Student: The target is a leucine rich repeat protein from Streptococcus anginosus: MPNIEVLGIGFTKIKDIRPLAQLKNLESLNLDYNEISDISALSNLSNLQAVSLEHNQLQDVSALAQKAHLTRLFLSNNPNLDINSLKTLALAELTVNESNIQNLNFLKNNPALTSITMSGNRLTSLAGIEAAKNLTSFTAA

The starting nanobody, numbered sequentially, is: QLQLVESGGGLVQAGGSMRLSCAASRNIDIYAMGWHRQAPGKQRELVAKIGKVFTKYADSVKGRFTISRDNTKNTVYLQMNSLKVEDTAVYYCAAEPYSDDEAYWGQGTQVTVSS

Here is the predicted structure of the unmutated complex.
């Protein structure tokens, strides 16, 4: 389809997603279970609404910034994830289990969050939870 | 081996409703789950598909059919409302890996819509 809106590719050894930068109509993207670390190709995909990049090698996710329509994000099992690089406009639902997150400082940079699932991380304190003014659900087992 | 077993099919009058279920033998979290159908003399066609980040419907069923899944029960559902005679087909459950590997298929369940 020349105007692809939904794409899923998983369980491969893909590292290079630069070709995806041309798919400007993407709304839903699932790239779980790959070997992706550089997601800069997603920077100009302004129509993204939901993205899953679980079980990858992500560190810097700043490419997901400033996306007016991105409301759901799944980032679980990225052991080197720098969650503080996540600075979103409209993100409401975040799942980020098993990613070695140590604190809640990222909450102030993601003001639209209403639901967070972040089990299996390394939290030792709930300090910073007060920055999540819209939060209605929080799971951190 | 993932096994898929459909149930809930049968005979229904046009305008009626029916719910299909597909029970999977293993965890379905890592698949895009779907329903396909094959009418007599026609090619199998996608009806609905549900993944982690998307839901897709064939144009012919939009607004009438709803796909859903319950990962805790490893089960996928197809709620079919406002049924038409042209919805008559064998309905197959499918589990589609995100790789290029082949999908897993159920044996199918017959849905017959009478006028």

Tutor: All the structures and outcomes here are computed predictions, untested by experiment.

Student: What is the expected affinity change for the V53S/F54Y/S99A variant?

Tutor: A decrease. In the starting design, our template, Val53 of CDR2 nestles among target strand residues including Ala50, Val51 and Phe74. The binder's Phe54 rests on target Val6, and its Ser99 grazes a target loop. The variant has no reliable pose. Serine probably fills valine's largely nonpolar site poorly, but the swaps cannot be separated.

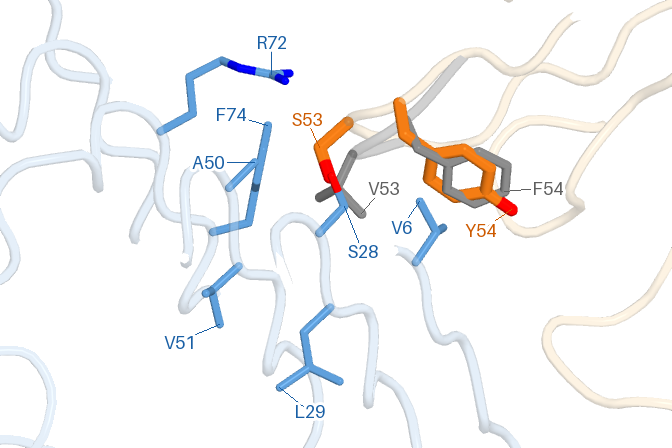
V53S/F54Y near target Val6, Ala50 and Phe74, with old side chains gray, new ones orange and target residues blue. Throughout, dashed lines are the polar contacts of just the one model drawn; the description keeps to bonds found in a majority of the models.

Student: How would you characterise the impact of I30F/K52E/S99Y on the bound state?

Tutor: It is predicted to be greatly destabilised. The template's Lys52 forms salt bridges with target Asp32 and Glu54, while its Ile30 touches target Phe11. Glutamate would put a negative charge beside both acids, a likely reason why no convincing complex emerges, though the new aromatic rings may contribute.

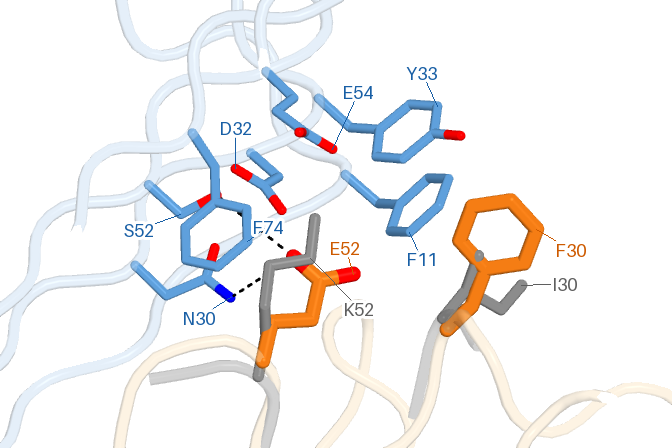
K52E and I30F with target Phe11, Asp32 and Glu54.

Student: Is E102P harmful or helpful?

Tutor: Neither, apparently: predicted binding is about the same. Neither glutamate nor proline at this CDR3 position keeps contact with the target, and the template stays as it is.

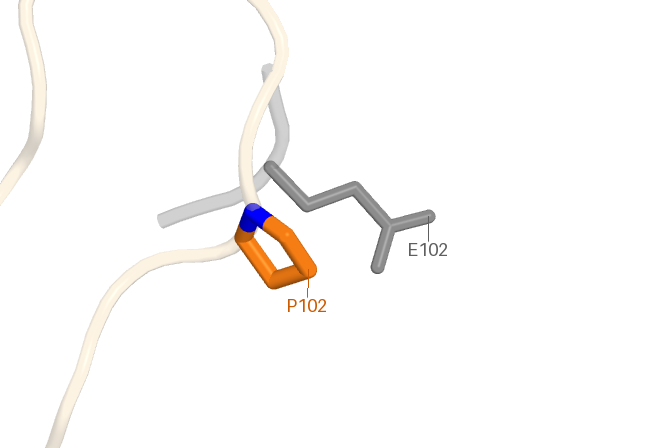
E102P, with no target residue close enough to draw.

Student: What's the effect of K52F/V53L/S99R on binding?

Tutor: Negative, by prediction. The variant cannot be placed with confidence. Phenylalanine cannot replace the salt bridges of binder Lys52, and leucine may fit less neatly against the target strands than valine. Arginine's share is unknown.

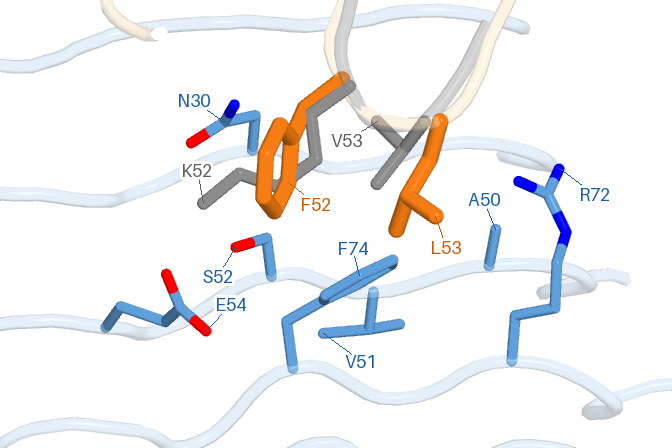
K52F/V53L with target Ala50, Glu54 and Phe74.

Student: Is binding impaired by F54V?

Tutor: No, it's predicted to be preserved. The smaller valine loses the ring's contact with target Val6, which suggests that this contact contributes little. The template keeps Phe54.

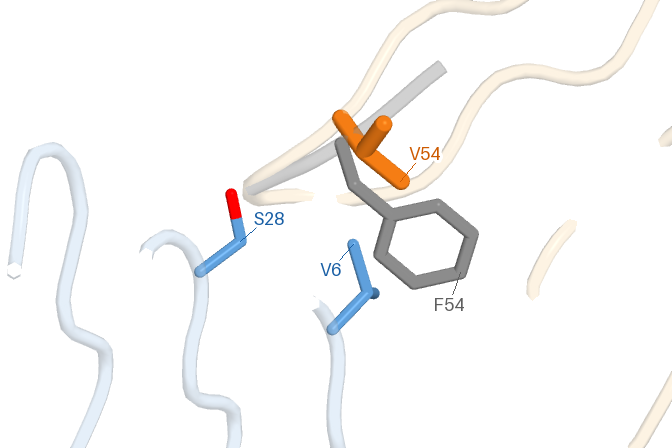
F54V beside target Val6 and Ser28.

Student: If the binder carried P97R/S99N/A103L, would its binding get stronger?

Tutor: Yes, it is expected to, and this becomes the template. Where binder Ser99 only brushes target Gly10 and Phe11, Asn99 lies against target Ile9 and hydrogen bonds to the Gly10 backbone. The binder's Tyr98 also gains contact with Ile9, its Arg97 just reaches Phe11, and its Leu103 makes no lasting contact. A closer fit of CDR3 probably explains the gain, though no single swap can claim it.

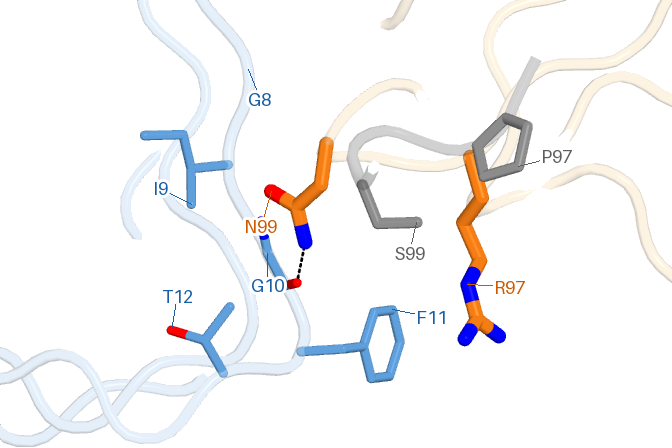
S99N and P97R with target Ile9, Gly10 and Phe11.

Student: What affinity change is expected from V53I/F54Y/R97K?

Tutor: A decrease. Binder Ile53 reaches target Leu29 and Asn30, but trades valine's backbone hydrogen bond to target Ser28 for one to Arg72. The binder's Tyr54 still meets target Val6, while its Lys97 loses arginine's light touch on Phe11. The bulkier isoleucine may shift CDR2, but the contacts do not settle the cause.

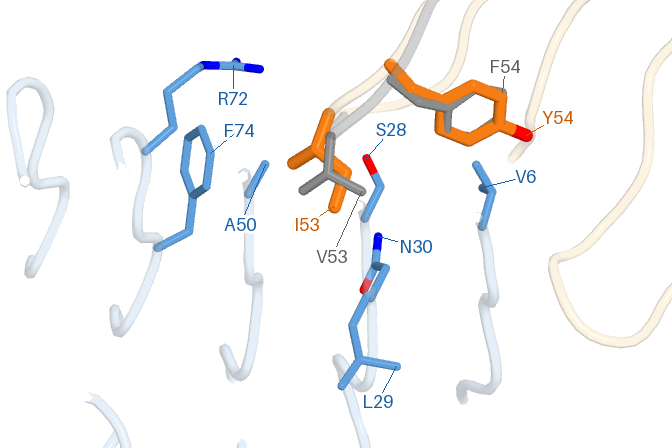
V53I/F54Y with target Val6, Ser28, Leu29 and Arg72.

Student: What does I30K/V53I/F54G do to the bound state?

Tutor: The modelled bound state is severely destabilised. No dependable pose remains. Lysine brings a charge to where binder Ile30 meets target Phe11, and glycine removes the ring next to target Val6 and may loosen CDR2. Either could add to any strain from enlarging binder Val53.

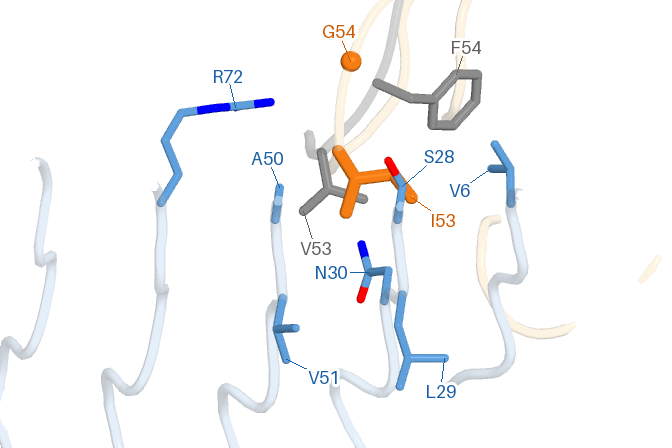
V53I/F54G with target Val6, Ser28 and Ala50.

Student: Does N99D/D101G help or harm?

Tutor: It harms predicted binding badly. The variant finds no clear docking position. Aspartate lacks the amide hydrogens of binder Asn99, so its side chain cannot donate a hydrogen bond to the target's Gly10 backbone. Binder Asp101 has no stable target contact, so any effect of glycine there may come through loop shape.

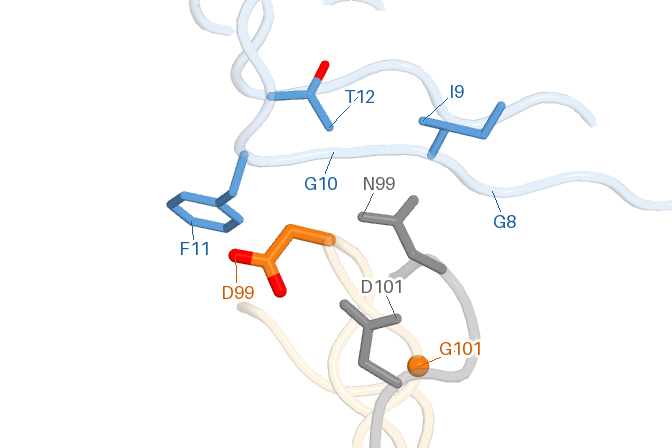
N99D/D101G with target Ile9, Gly10 and Phe11.

Student: What's the effect of A32T/N99D on binding?

Tutor: Negative, as computed. Binder Asp99 only skims target Gly10 and Phe11, losing asparagine's hydrogen bond and its packing against Ile9. That may explain the drop, although binder position 32, off the interface before and after, could act indirectly.

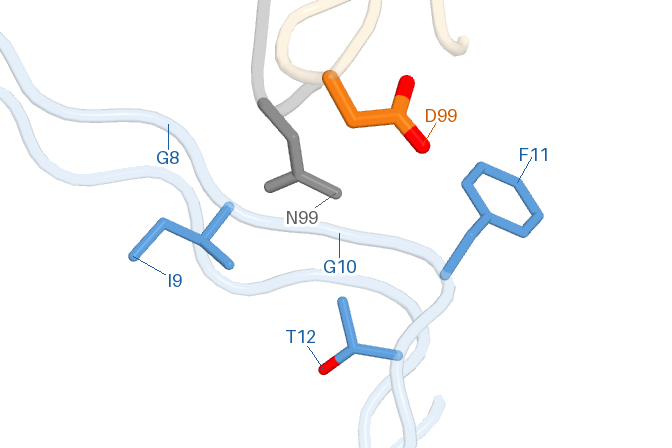
N99D beside target Ile9, Gly10 and Phe11.

Student: Does N99D/D100G impair binding?

Tutor: Not at all; predicted binding is enhanced, and both swaps enter the template. Binder Asp99 lacks the hydrogen bond to target Gly10 but stays against Ile9. The binder's Tyr98 gives up its Ile9 contact and its hydrogen bond to target Asn30, instead touching target Asp32 and bonding to its backbone. Binder Lys52 also gains packing with target Ser52.

Student: Why does N99D fare differently here?

Tutor: Its neighbours seem to matter. Binder position 100 has no persistent target contact either way, but glycine there removes an adjacent negative charge and frees the backbone, which may let CDR3 accommodate Asp99.

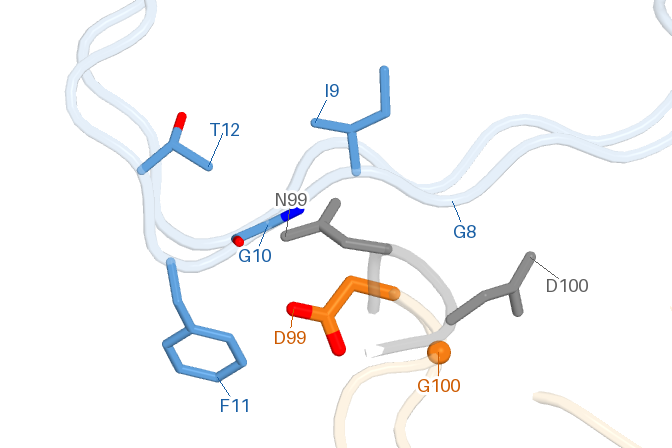
N99D/D100G with target Gly8 through Thr12.

Student: Would binding get stronger with Y98F?

Tutor: Yes, it is predicted to strengthen, and Phe98 joins the template. Removing the hydroxyl costs the hydrogen bond to the target's Asp32 backbone. However, the ring keeps its contacts with target Gly8, Gly10, Phe11, Asn30 and Asp32, and adds Ile9. Glycines leave room for a ring to lie close to the backbone, and it may settle better without a polar group to bury.

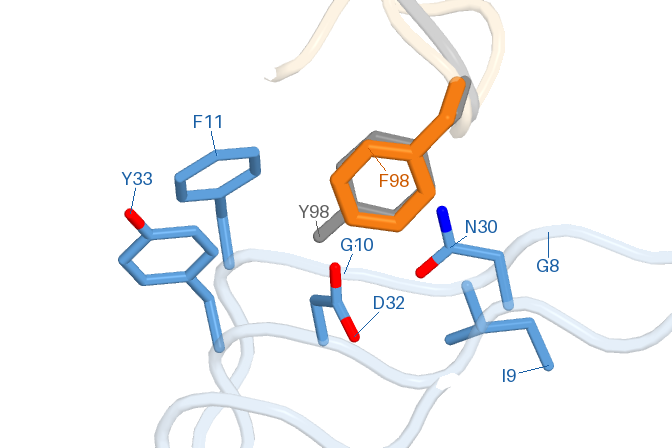
Y98F among target Gly8, Ile9, Gly10, Phe11, Asn30 and Asp32.

Student: How is affinity expected to change with K52L/R97Y/F98V?

Tutor: It falls steeply in the prediction. There is no trustworthy pose to inspect, but leucine cannot pair with the target's acids as binder Lys52 does, and valine is probably too small to cover the surface under binder Phe98. The template's Arg97, now resting on target Phe11, is replaced too, so the blame may be shared.

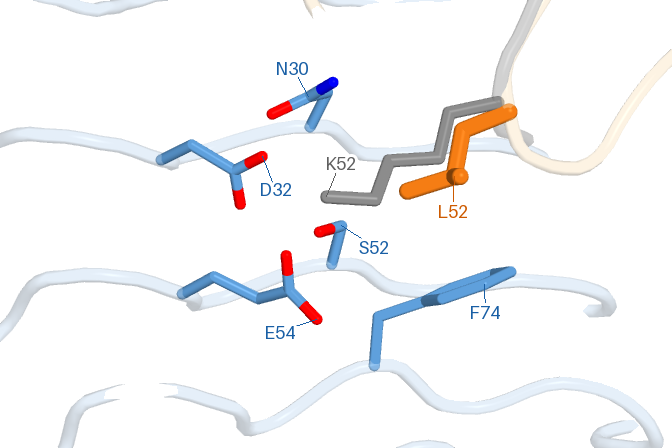
K52L with target Asp32, Ser52, Glu54 and Phe74.

Student: How does the bound state respond to F54M/R97E/D99G?

Tutor: It is strongly destabilised in the model. Binder Met54 maintains the contact with target Val6, but Glu97 loses arginine's hold on target Phe11, and Gly99 leaves target Ile9 and hardly reaches Gly10. The lost contacts point to the CDR3 swaps, perhaps because they loosen the support on both sides of binder Phe98.

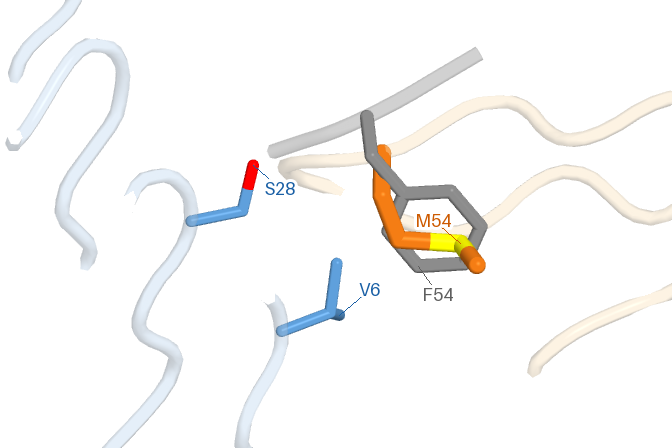
F54M beside target Val6 and Ser28.

Student: Is K52S helpful or harmful?

Tutor: Very harmful to predicted binding. The template's Lys52 bridges target Asp32 and Glu54, hydrogen bonds to target Ser52 and lies along Phe74. With serine, no credible complex is found. This swap stands alone, so it shows that the lysine matters, presumably for both its charge and its reach.

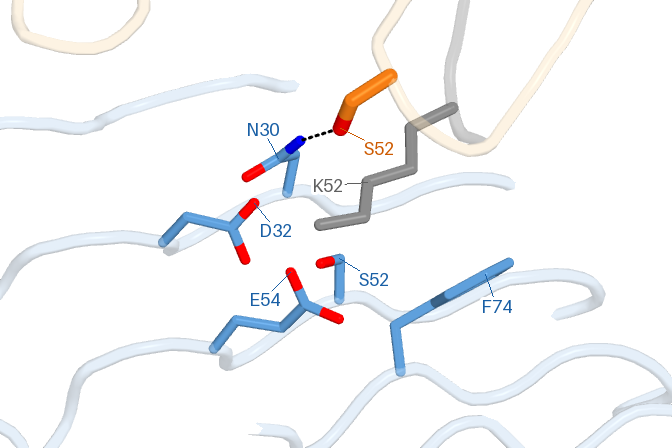
K52S on the binder, with target Asp32, Ser52, Glu54 and Phe74.

Student: And the effect of V53I/R97P/D99S on binding?

Tutor: Negative, and by a large predicted margin. Binder Ile53 keeps the backbone bond to target Ser28 and adds one to Arg72, touching Leu29 and Asn30 in place of Val51. Meanwhile, binder Pro97 loses target Phe11, and binder Ser99 loses Ile9 and only brushes Gly10. The weakened CDR3 contacts are a plausible cause, though isoleucine may also cost something.

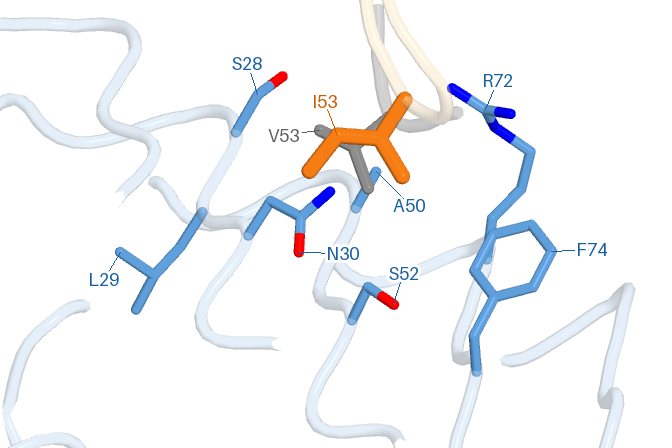
V53I with target Ser28, Leu29, Asn30, Arg72 and Phe74.

Student: Which design comes out best overall?

Tutor: The one carrying P97R/Y98F/S99D/D100G/A103L. Its interface is confidently modelled, and it is predicted to bind far better than the starting nanobody.

Its sequence is: QLQLVESGGGLVQAGGSMRLSCAASRNIDIYAMGWHRQAPGKQRELVAKIGKVFTKYADSVKGRFTISRDNTKNTVYLQMNSLKVEDTAVYYCAAERFDGDELYWGQGTQVTVSS

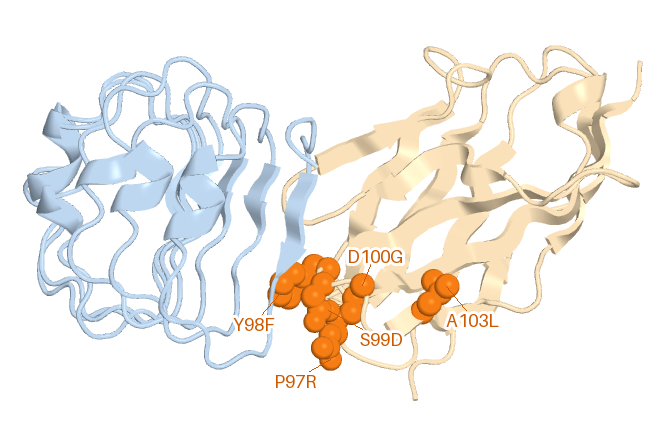
The whole final complex, with the target pale blue, the binder pale orange and side chains that differ from the start as orange spheres.

Student: So what does this target want from a binder?

Tutor: In CDR2, the predictions favor a long, positive Lys52 to meet target Asp32 and Glu54, and a compact, nonpolar Val53 against the target strands. Every variant replacing that valine fares worse, although each carries other swaps. In CDR1, Ile30 supplies a nonpolar contact with target Phe11, but is never changed alone.

In CDR3, they favor phenylalanine over tyrosine at 98, lying across target Gly8 to Phe11. It is flanked by Arg97 on target Phe11 and Asp99 on target Ile9, with the aspartate doing well only alongside binder Gly100. Elsewhere, the binder tolerates valine at 54 and proline at 102, at least in the starting design.

The predictions argue against removing or reversing the binder's charge at 52, resizing its Val53, and making combinations of swaps that strip away the contacts on either side of its Phe98.